Mutating a minibinder against an AraC family regulator

The target is an AraC family transcriptional regulator from Escherichia, possibly a single domain of it: MTKTQAKLLIYKANKFMQKLDGIDSFSITLLYDNSSLMRKEFHQTHNIDCLNDRLFLPHPVNINLLISQIVTLSGTAECFRCWLIYEGKVKIVINGNNFTSFAQSIFREQGTYDLTLFFDITRRVIVVCDNEYDIDIYTTTY

The starting binder: QIPLLWLYDNGGQEYAFYIRSGKILRETEDTVLLYANIADTEEDAENGEDVAPVTEEVPKSSLENF

Modelled complex:
């Protein structure tokens, strides 16, 4: 990844985060190729077929039910700390005060329900896959 | 071909991209959809080094010398 590509990616990550609700602060860290390889393997082990705890919600989805399931599975409170990988290359660590508003805003800005969130306090990862007829929710500990 | 400047704000600090080439795909009252090849410095934009493509909706006020 070049300097210009990295600078542009940080710009886009900041712009994405600024559109979200329920956040107190966030930090952005570029993933270098050495650490990216480990993180790619970590993400690949959370592939749908590797996850033991699977739930699904048929479309049309009830967004409040979806968020309630994420809260239950992650063990997060409304005051929360989590992280995500933006475009496969940027780690964004998020501290917030309203997880429900935060999740609603992510789904609003994405236009889909695809989402992977890591909760270091509870050591849980939540993977939400938005499919044609349903939404799959996977969870595991790390 | 004179490089264009794209100014933006991240977390209270102002940053710049230098435009080597590009065009406006669409325009609203306050924004444009910018399709451009950009660089980190004016020299890189002029030399075509470390140039990346972007498509991004940006405020008209963020673009200089276009």
């Amino acid at each position: 990844m070049t300097k210009t590509q990295a600078k542009l990616l940080i710009y886009k990550a900041n712009k994405f985060m600024q559109k979200l609700d329920g956040i107190d602060s966030f930090s952005i860290t570029l993933l270098y190729d050495n650490s990216s390889l480990m993180r790619k393997e970590f993400h690949q082990t959370h592939n749908i077929d590797c996850l033991n705890d699977r739930l699904f919600l048929p479309h049309p989805v009830n967004i409040n039910l979806l968020i309630s399931q994420i809260v239950t599975l992650s063990g997060t409170a409304e005051c929360f700390r989590c992280w995500l990988i933006y475009e496969g290359k940027v780690k964004i660590v998020i501290n917030g005060n309203n997880f429900t508003s935060f999740a609603q805003s992510i789904f609003r800005e994405q236009g889909t329900y695809d989402l992977t969130l890591f909760f270091d306090i509870t050591r849980r990862v939540i993977v939400v896959c938005d499919n044609e007829y349903d939404i799959d929710i996977y969870t595991t500990t790390y | 071909q004179i490089p264009l400047l794209w100014l933006y704000d991240n977390g209270g600090q102002e940053y710049a991209f230098y435009i080597r080439s590009g065009k406006i795909l669409r325009e609203t009252e306050d924004t444009v959809l910018l399709y451009a090849n950009i660089a980190d410095t004016e020299e890189d934009a002029e030399n075509g080094e470390d140039v990346a493509p972007v498509t991004e909706e940006v405020p008209k006020s963020s673009l200089e010398n276009f």

All structures and binding changes here are computed from predicted interfaces, and none is measured.

1. Binder loop residue N10 rests against target N14, while D50, in another loop, hydrogen-bonds to target T2 and T4. Should N10R/D50H bind worse than the starting design, our first baseline? Prediction: Yes, far worse. No reliable complex emerges. Losing the aspartate's hydrogen bonds or bringing arginine toward a lysine-rich helix could be responsible, but the two mutations are not separated.

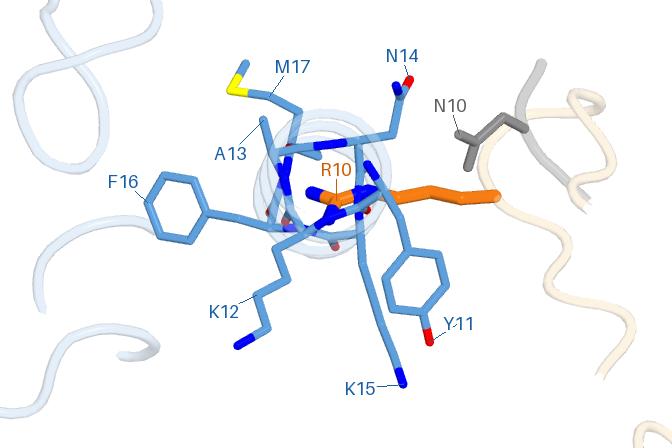
N10R overlaid on the earlier pose near target N14 and K15, with the old side chain gray, the new one orange and target residues blue. Throughout, dashed lines are the polar contacts of just the one model drawn; the description keeps to bonds found in a majority of the models.

2. K23, on the binder's second strand, has no consistent contact with the target. Is K23R a stronger or weaker binder than the baseline? Prediction: Neither, about on par. Arginine also stays off the target, although binder N10 gains a hydrogen bond to target N14. Keeping the same charge away from the interface probably changes little.

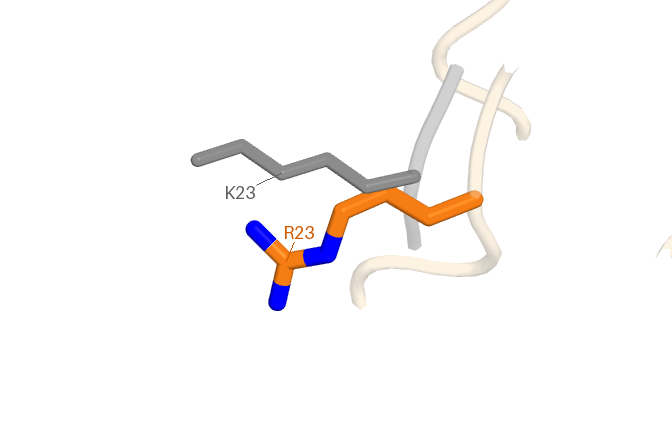
K23R, with no target residue close enough to draw.

3. Suppose A52F replaces the fourth-strand alanine lying against target T4. Does the binder become poorer? Prediction: No, about as good as before. The ring reaches target Q5 and L8, so there seems to be room for it, but the packing brings no clear benefit. A52 stays.

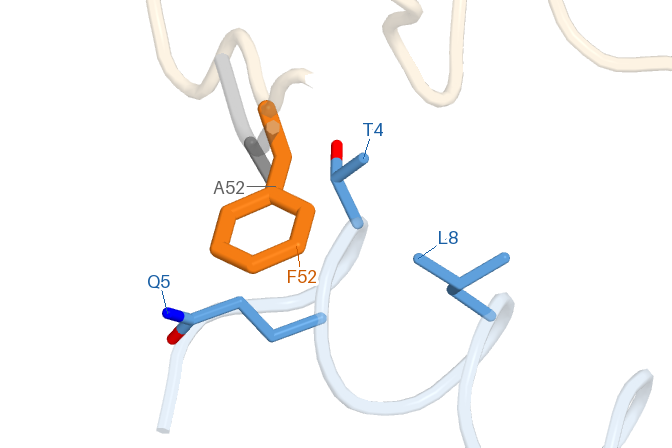
A52F with target T4, Q5 and L8.

4. W6, on the binder's first strand, packs against target Y11. If we make W6M, do we lose affinity? Prediction: No, we gain it. Methionine makes no lasting target contact, and the binder shifts: its L7 takes over from W6 and Y8 against target Y11, and its N10 moves from target N14 to Q18. Removing the bulky ring may allow a better seating. W6M joins the baseline.

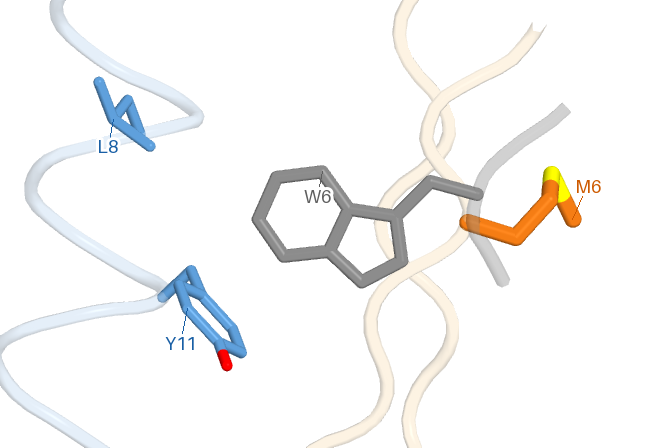
W6M with target L8 and Y11.

5. A16, on the second strand, hydrogen-bonds through its backbone to target K7. Does A16P make a better binder? Prediction: No, it is essentially no different. The bond survives, presumably through the carbonyl oxygen, since proline has no backbone NH to donate. The baseline keeps A16.

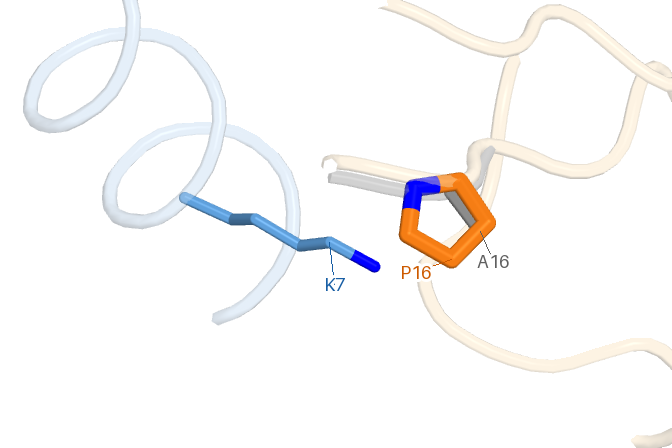
A16P with target K7.

6. Binder I38, on the third strand, touches target T4, and V54, on the fourth, touches target L8. True or false: I38N/V54F would outperform the baseline. Prediction: False, it would underperform. N38 hydrogen-bonds to target T4 and F54 reaches both T4 and L8, but binder D40 loses its salt bridge to target K7 and binder D50 its hydrogen bond to target T2. The new contacts may come at the expense of better ones, though neither mutation can be singled out.

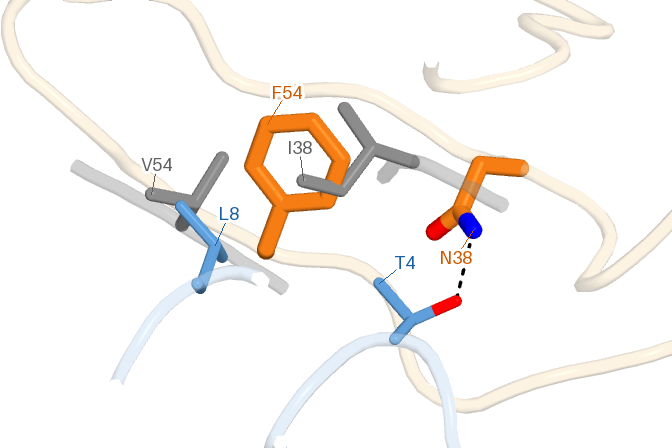
I38N/V54F with target T4 and L8.

7. Binder A39, on the third strand, only grazes target T4, while A52 sits against it. Should A39N/A52Q bind worse than the baseline? Prediction: Yes, much worse. The model finds no convincing docking. Position 52 accepted phenylalanine earlier, so bulk there is an unlikely explanation by itself. Polarity at either site, or crowding at 39, may be the trouble.

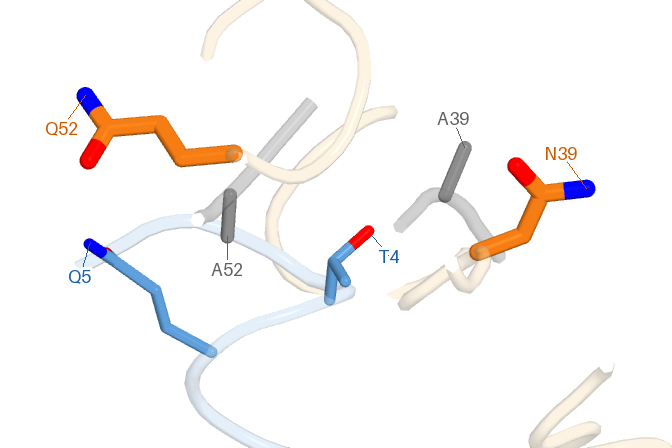
A39N/A52Q overlaid on the earlier pose, with target T4 and Q5.

8. Binder loop residue D40 forms salt bridges with target K3 and K7 and a backbone hydrogen bond to target T4. Is D40G stronger or weaker? Prediction: Neither, roughly level. Glycine gives up the salt bridges but keeps the backbone bond. New hydrogen bonds from binder G11 and E56 to target Q18 and Y11, respectively, may compensate, or the salt bridges may add little. D40 stays.

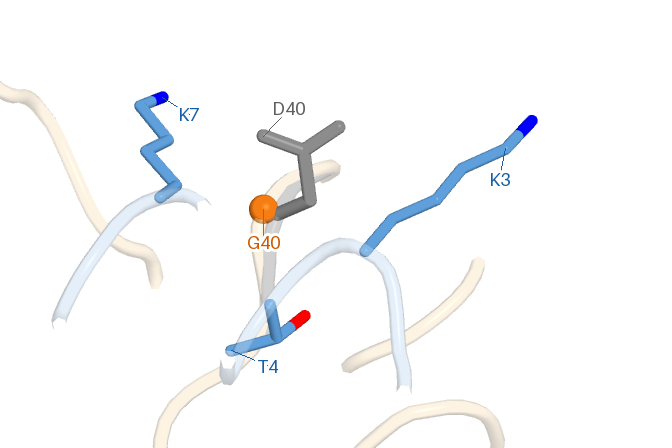
D40G with target K3, T4 and K7.

9. Suppose L7N replaces the first-strand leucine lying against target Y11. Does the binder become poorer? Prediction: Yes, far poorer. No dependable pose remains. Leucine offers the tyrosine ring a nonpolar surface, which a polar amide of similar size probably cannot replace.

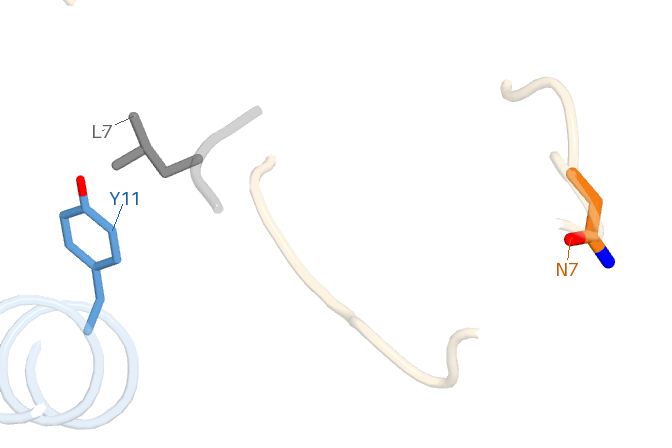
L7N overlaid on the earlier pose, with target Y11.

10. Binder N10 now hydrogen-bonds to target K15 and, through its backbone, to Q18, while A16 has its backbone bond to target K7. If we make N10L/A16G, do we lose affinity? Prediction: No, it rises. Both backbone bonds persist, L10 packs against target Q18 and K19, and binder G11 adds a backbone bond to Q18. Leucine may suit the carbon stretches of these long side chains, but glycine could contribute too. Both mutations enter the baseline.

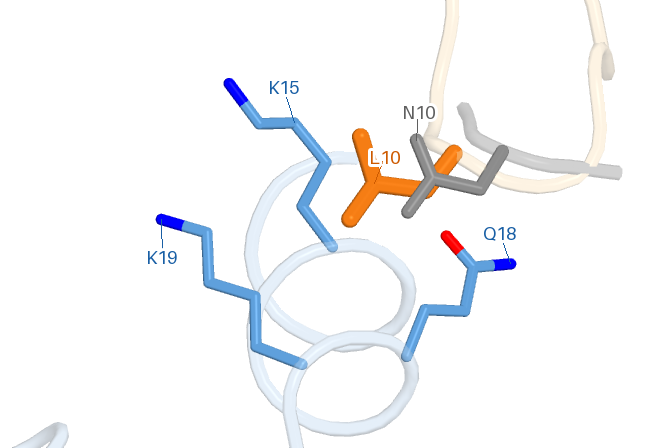
N10L with target K15, Q18 and K19.

11. Binder L7 still leans on target Y11, and A39 just brushes target T4. Does L7N/A39N make a better binder? Prediction: No, a much worse one. The complex cannot be placed with confidence. L7N alone did the same in step 9, so this says little about A39N.

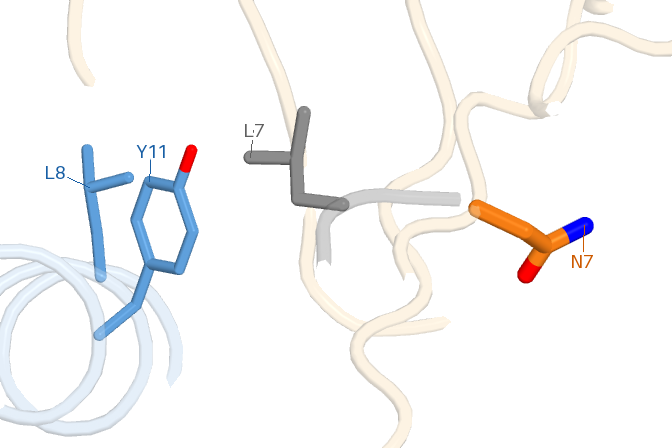
L7N overlaid on the earlier pose, with target L8 and Y11.

12. Binder D40 pairs with target K7 and bonds to T4. E56, on the fourth strand, packs against and hydrogen-bonds to target Y11 and forms a salt bridge with K15. True or false: D40G/E56D would outperform the baseline. Prediction: False, it would fall far short. G40 keeps only its backbone bond. D56 retains both polar interactions but loses the packing, and binder L10 and G11 lose their backbone bonds to target Q18. Since D40G was neutral on an earlier baseline, suspicion falls on the shorter acid, which may pull the binder out of position.

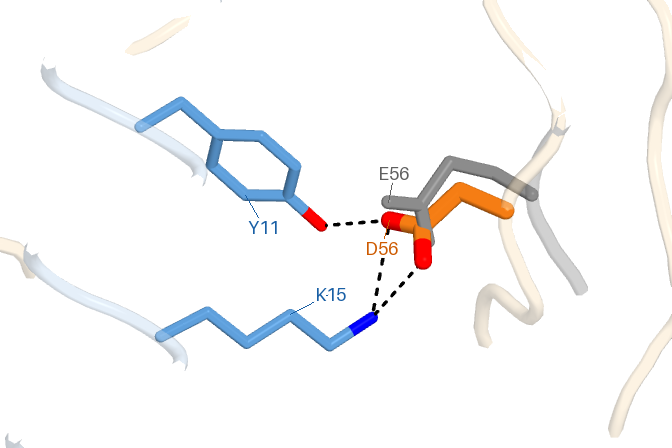
E56D with target Y11 and K15.

13. Binder I38 now packs against target L8, and A52 lightly touches target T4 and Q5. Should I38N/A52N bind worse than the baseline? Prediction: Yes, by a wide margin. No credible binding pose appears. Both variants containing I38N fare badly, which suggests that this patch prefers a nonpolar partner, although I38N is never tested alone.

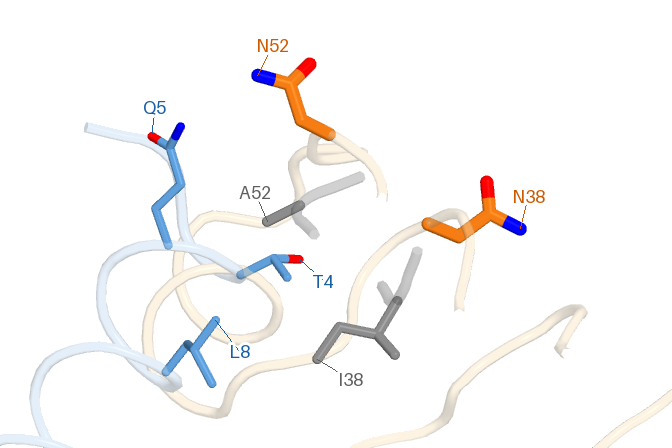
I38N/A52N overlaid on the earlier pose, with target T4, Q5 and L8.

14. Binder E56 engages both target Y11 and K15. Is E56R stronger or weaker? Prediction: Far weaker. The model cannot settle on a complex. Reversing the charge probably turns attraction to target K15 into repulsion. Together with step 12, this suggests that the position needs both glutamate's charge and its reach.

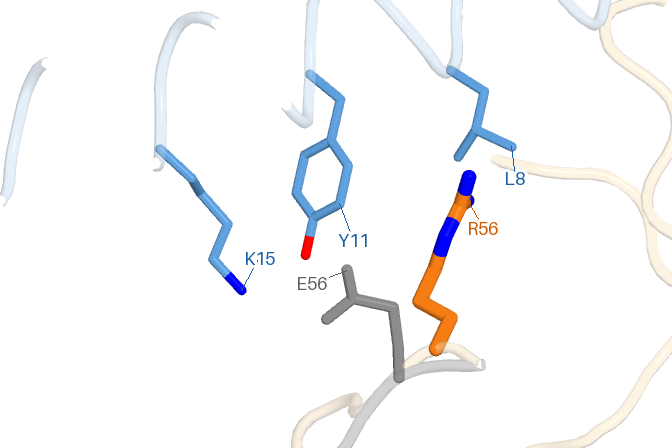
E56R overlaid on the earlier pose, with target L8, Y11 and K15.

15. Suppose L7Y replaces the binder leucine beside target Y11. Does the binder become poorer? Prediction: Yes, considerably poorer. Tyrosine touches both target K7 and Y11, but binder D9 comes away from target N14 and Q18, and binder L10 loses its backbone bond to Q18. The larger ring may pry the neighboring loop loose. With L7N in mind, the site seems to need a nonpolar side chain of moderate size.

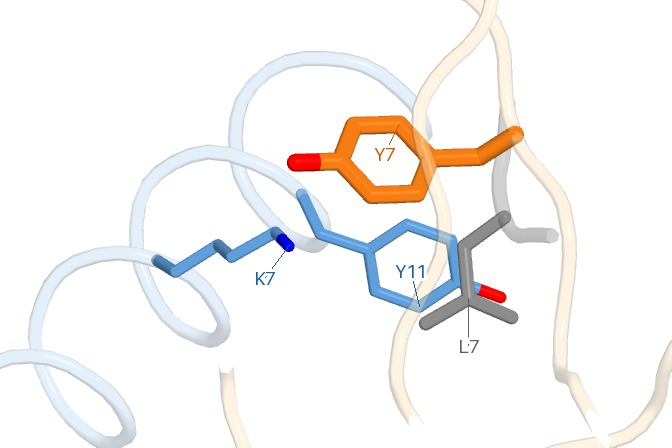
L7Y with target K7 and Y11, the old binder overlaid on the new pose.

16. On the binder's second strand, Y15 packs against target K7 and Y11 and hydrogen-bonds to N14, while F17 covers target T4, K7 and L8. If we make Y15F/F17H, do we lose affinity? Prediction: Yes, it falls sharply. No trustworthy pose is found. One mutation removes a hydroxyl and the other puts a more polar ring against a nonpolar patch, so either could be responsible.

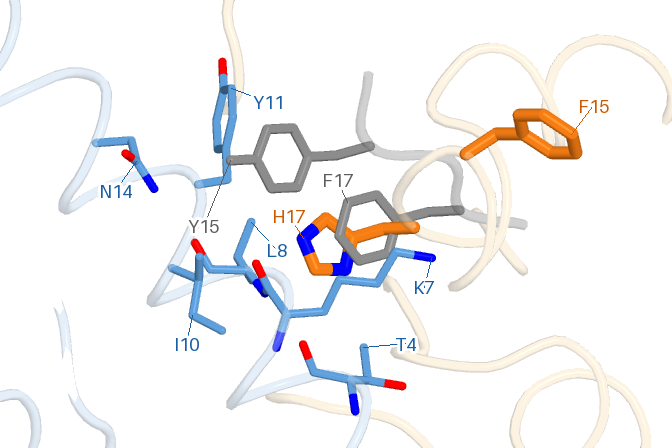
Y15F/F17H overlaid on the earlier pose, with target T4, K7, L8, Y11 and N14.

17. Binder G16 meets target K7 through a backbone hydrogen bond. Does G16D make a better binder? Prediction: Yes, it does. The contacts are unchanged and so do not explain the gain. Alanine, proline, glycine and aspartate all support this bond, but only aspartate brings negative charge near the lysine, which may help even without a salt bridge. G16D joins the baseline.

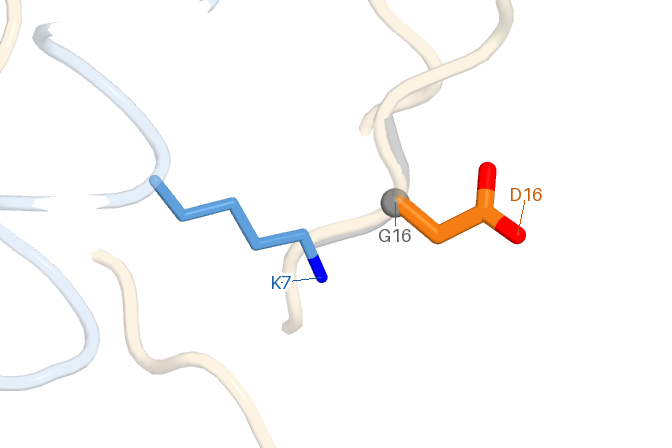
G16D with target K7.

18. Binder F17 lies across target T4, K7 and L8, and D40 bonds to T4 and pairs with K7. True or false: F17Q/D40W would outperform the baseline. Prediction: False, it would do far worse. The docking becomes unreliable. Losing the phenyl ring is a plausible cause, as in step 16, but tryptophan could also crowd the loop at position 40.

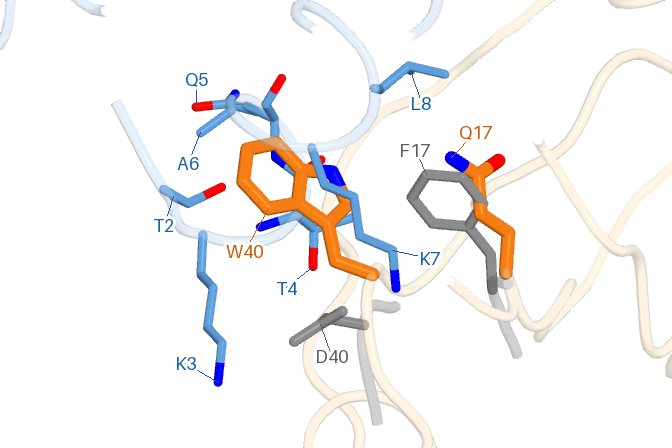
F17Q/D40W overlaid on the earlier pose, with target T4, K7 and L8.

The best design carries W6M/N10L/A16D relative to the start. It has a confidently modelled interface and is predicted to bind far better than the starting binder.

Its sequence: QIPLLMLYDLGGQEYDFYIRSGKILRETEDTVLLYANIADTEEDAENGEDVAPVTEEVPKSSLENF

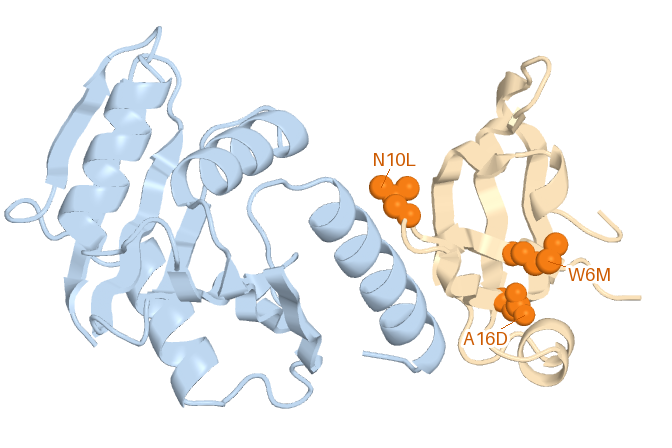
The final complex, with the target pale blue, the binder pale orange and side chains that differ from the start as orange spheres.

What does this target want from a binder? The predictions favor covering its lysine-rich helical face from T4 to K19 with nonpolar side chains bordered by acids. In the center, binder L7 and Y15 meet target Y11, while binder F17, I38 and V54 cover target L8. Leucine is favored at position 7, and the case for the other four rests on contacts and paired mutations.

At one end, binder D50 hydrogen-bonds to target T2 and T4. At the other, binder D9, L10 and G11 hold target Q18, a grip weakened in two much poorer variants. Glutamate at binder position 56 suits target Y11 and K15, and aspartate at 16 is favored near target K7, whereas the charge of binder D40 seemed dispensable when tested alone. Methionine is preferred to tryptophan at binder position 6.

The predictions argue against asparagine or tyrosine at binder position 7 and against arginine at 56. Less firmly, they discourage a shorter acid at 56 and polar replacements at 17 and 38. An added contact counts for little if it displaces those already in place.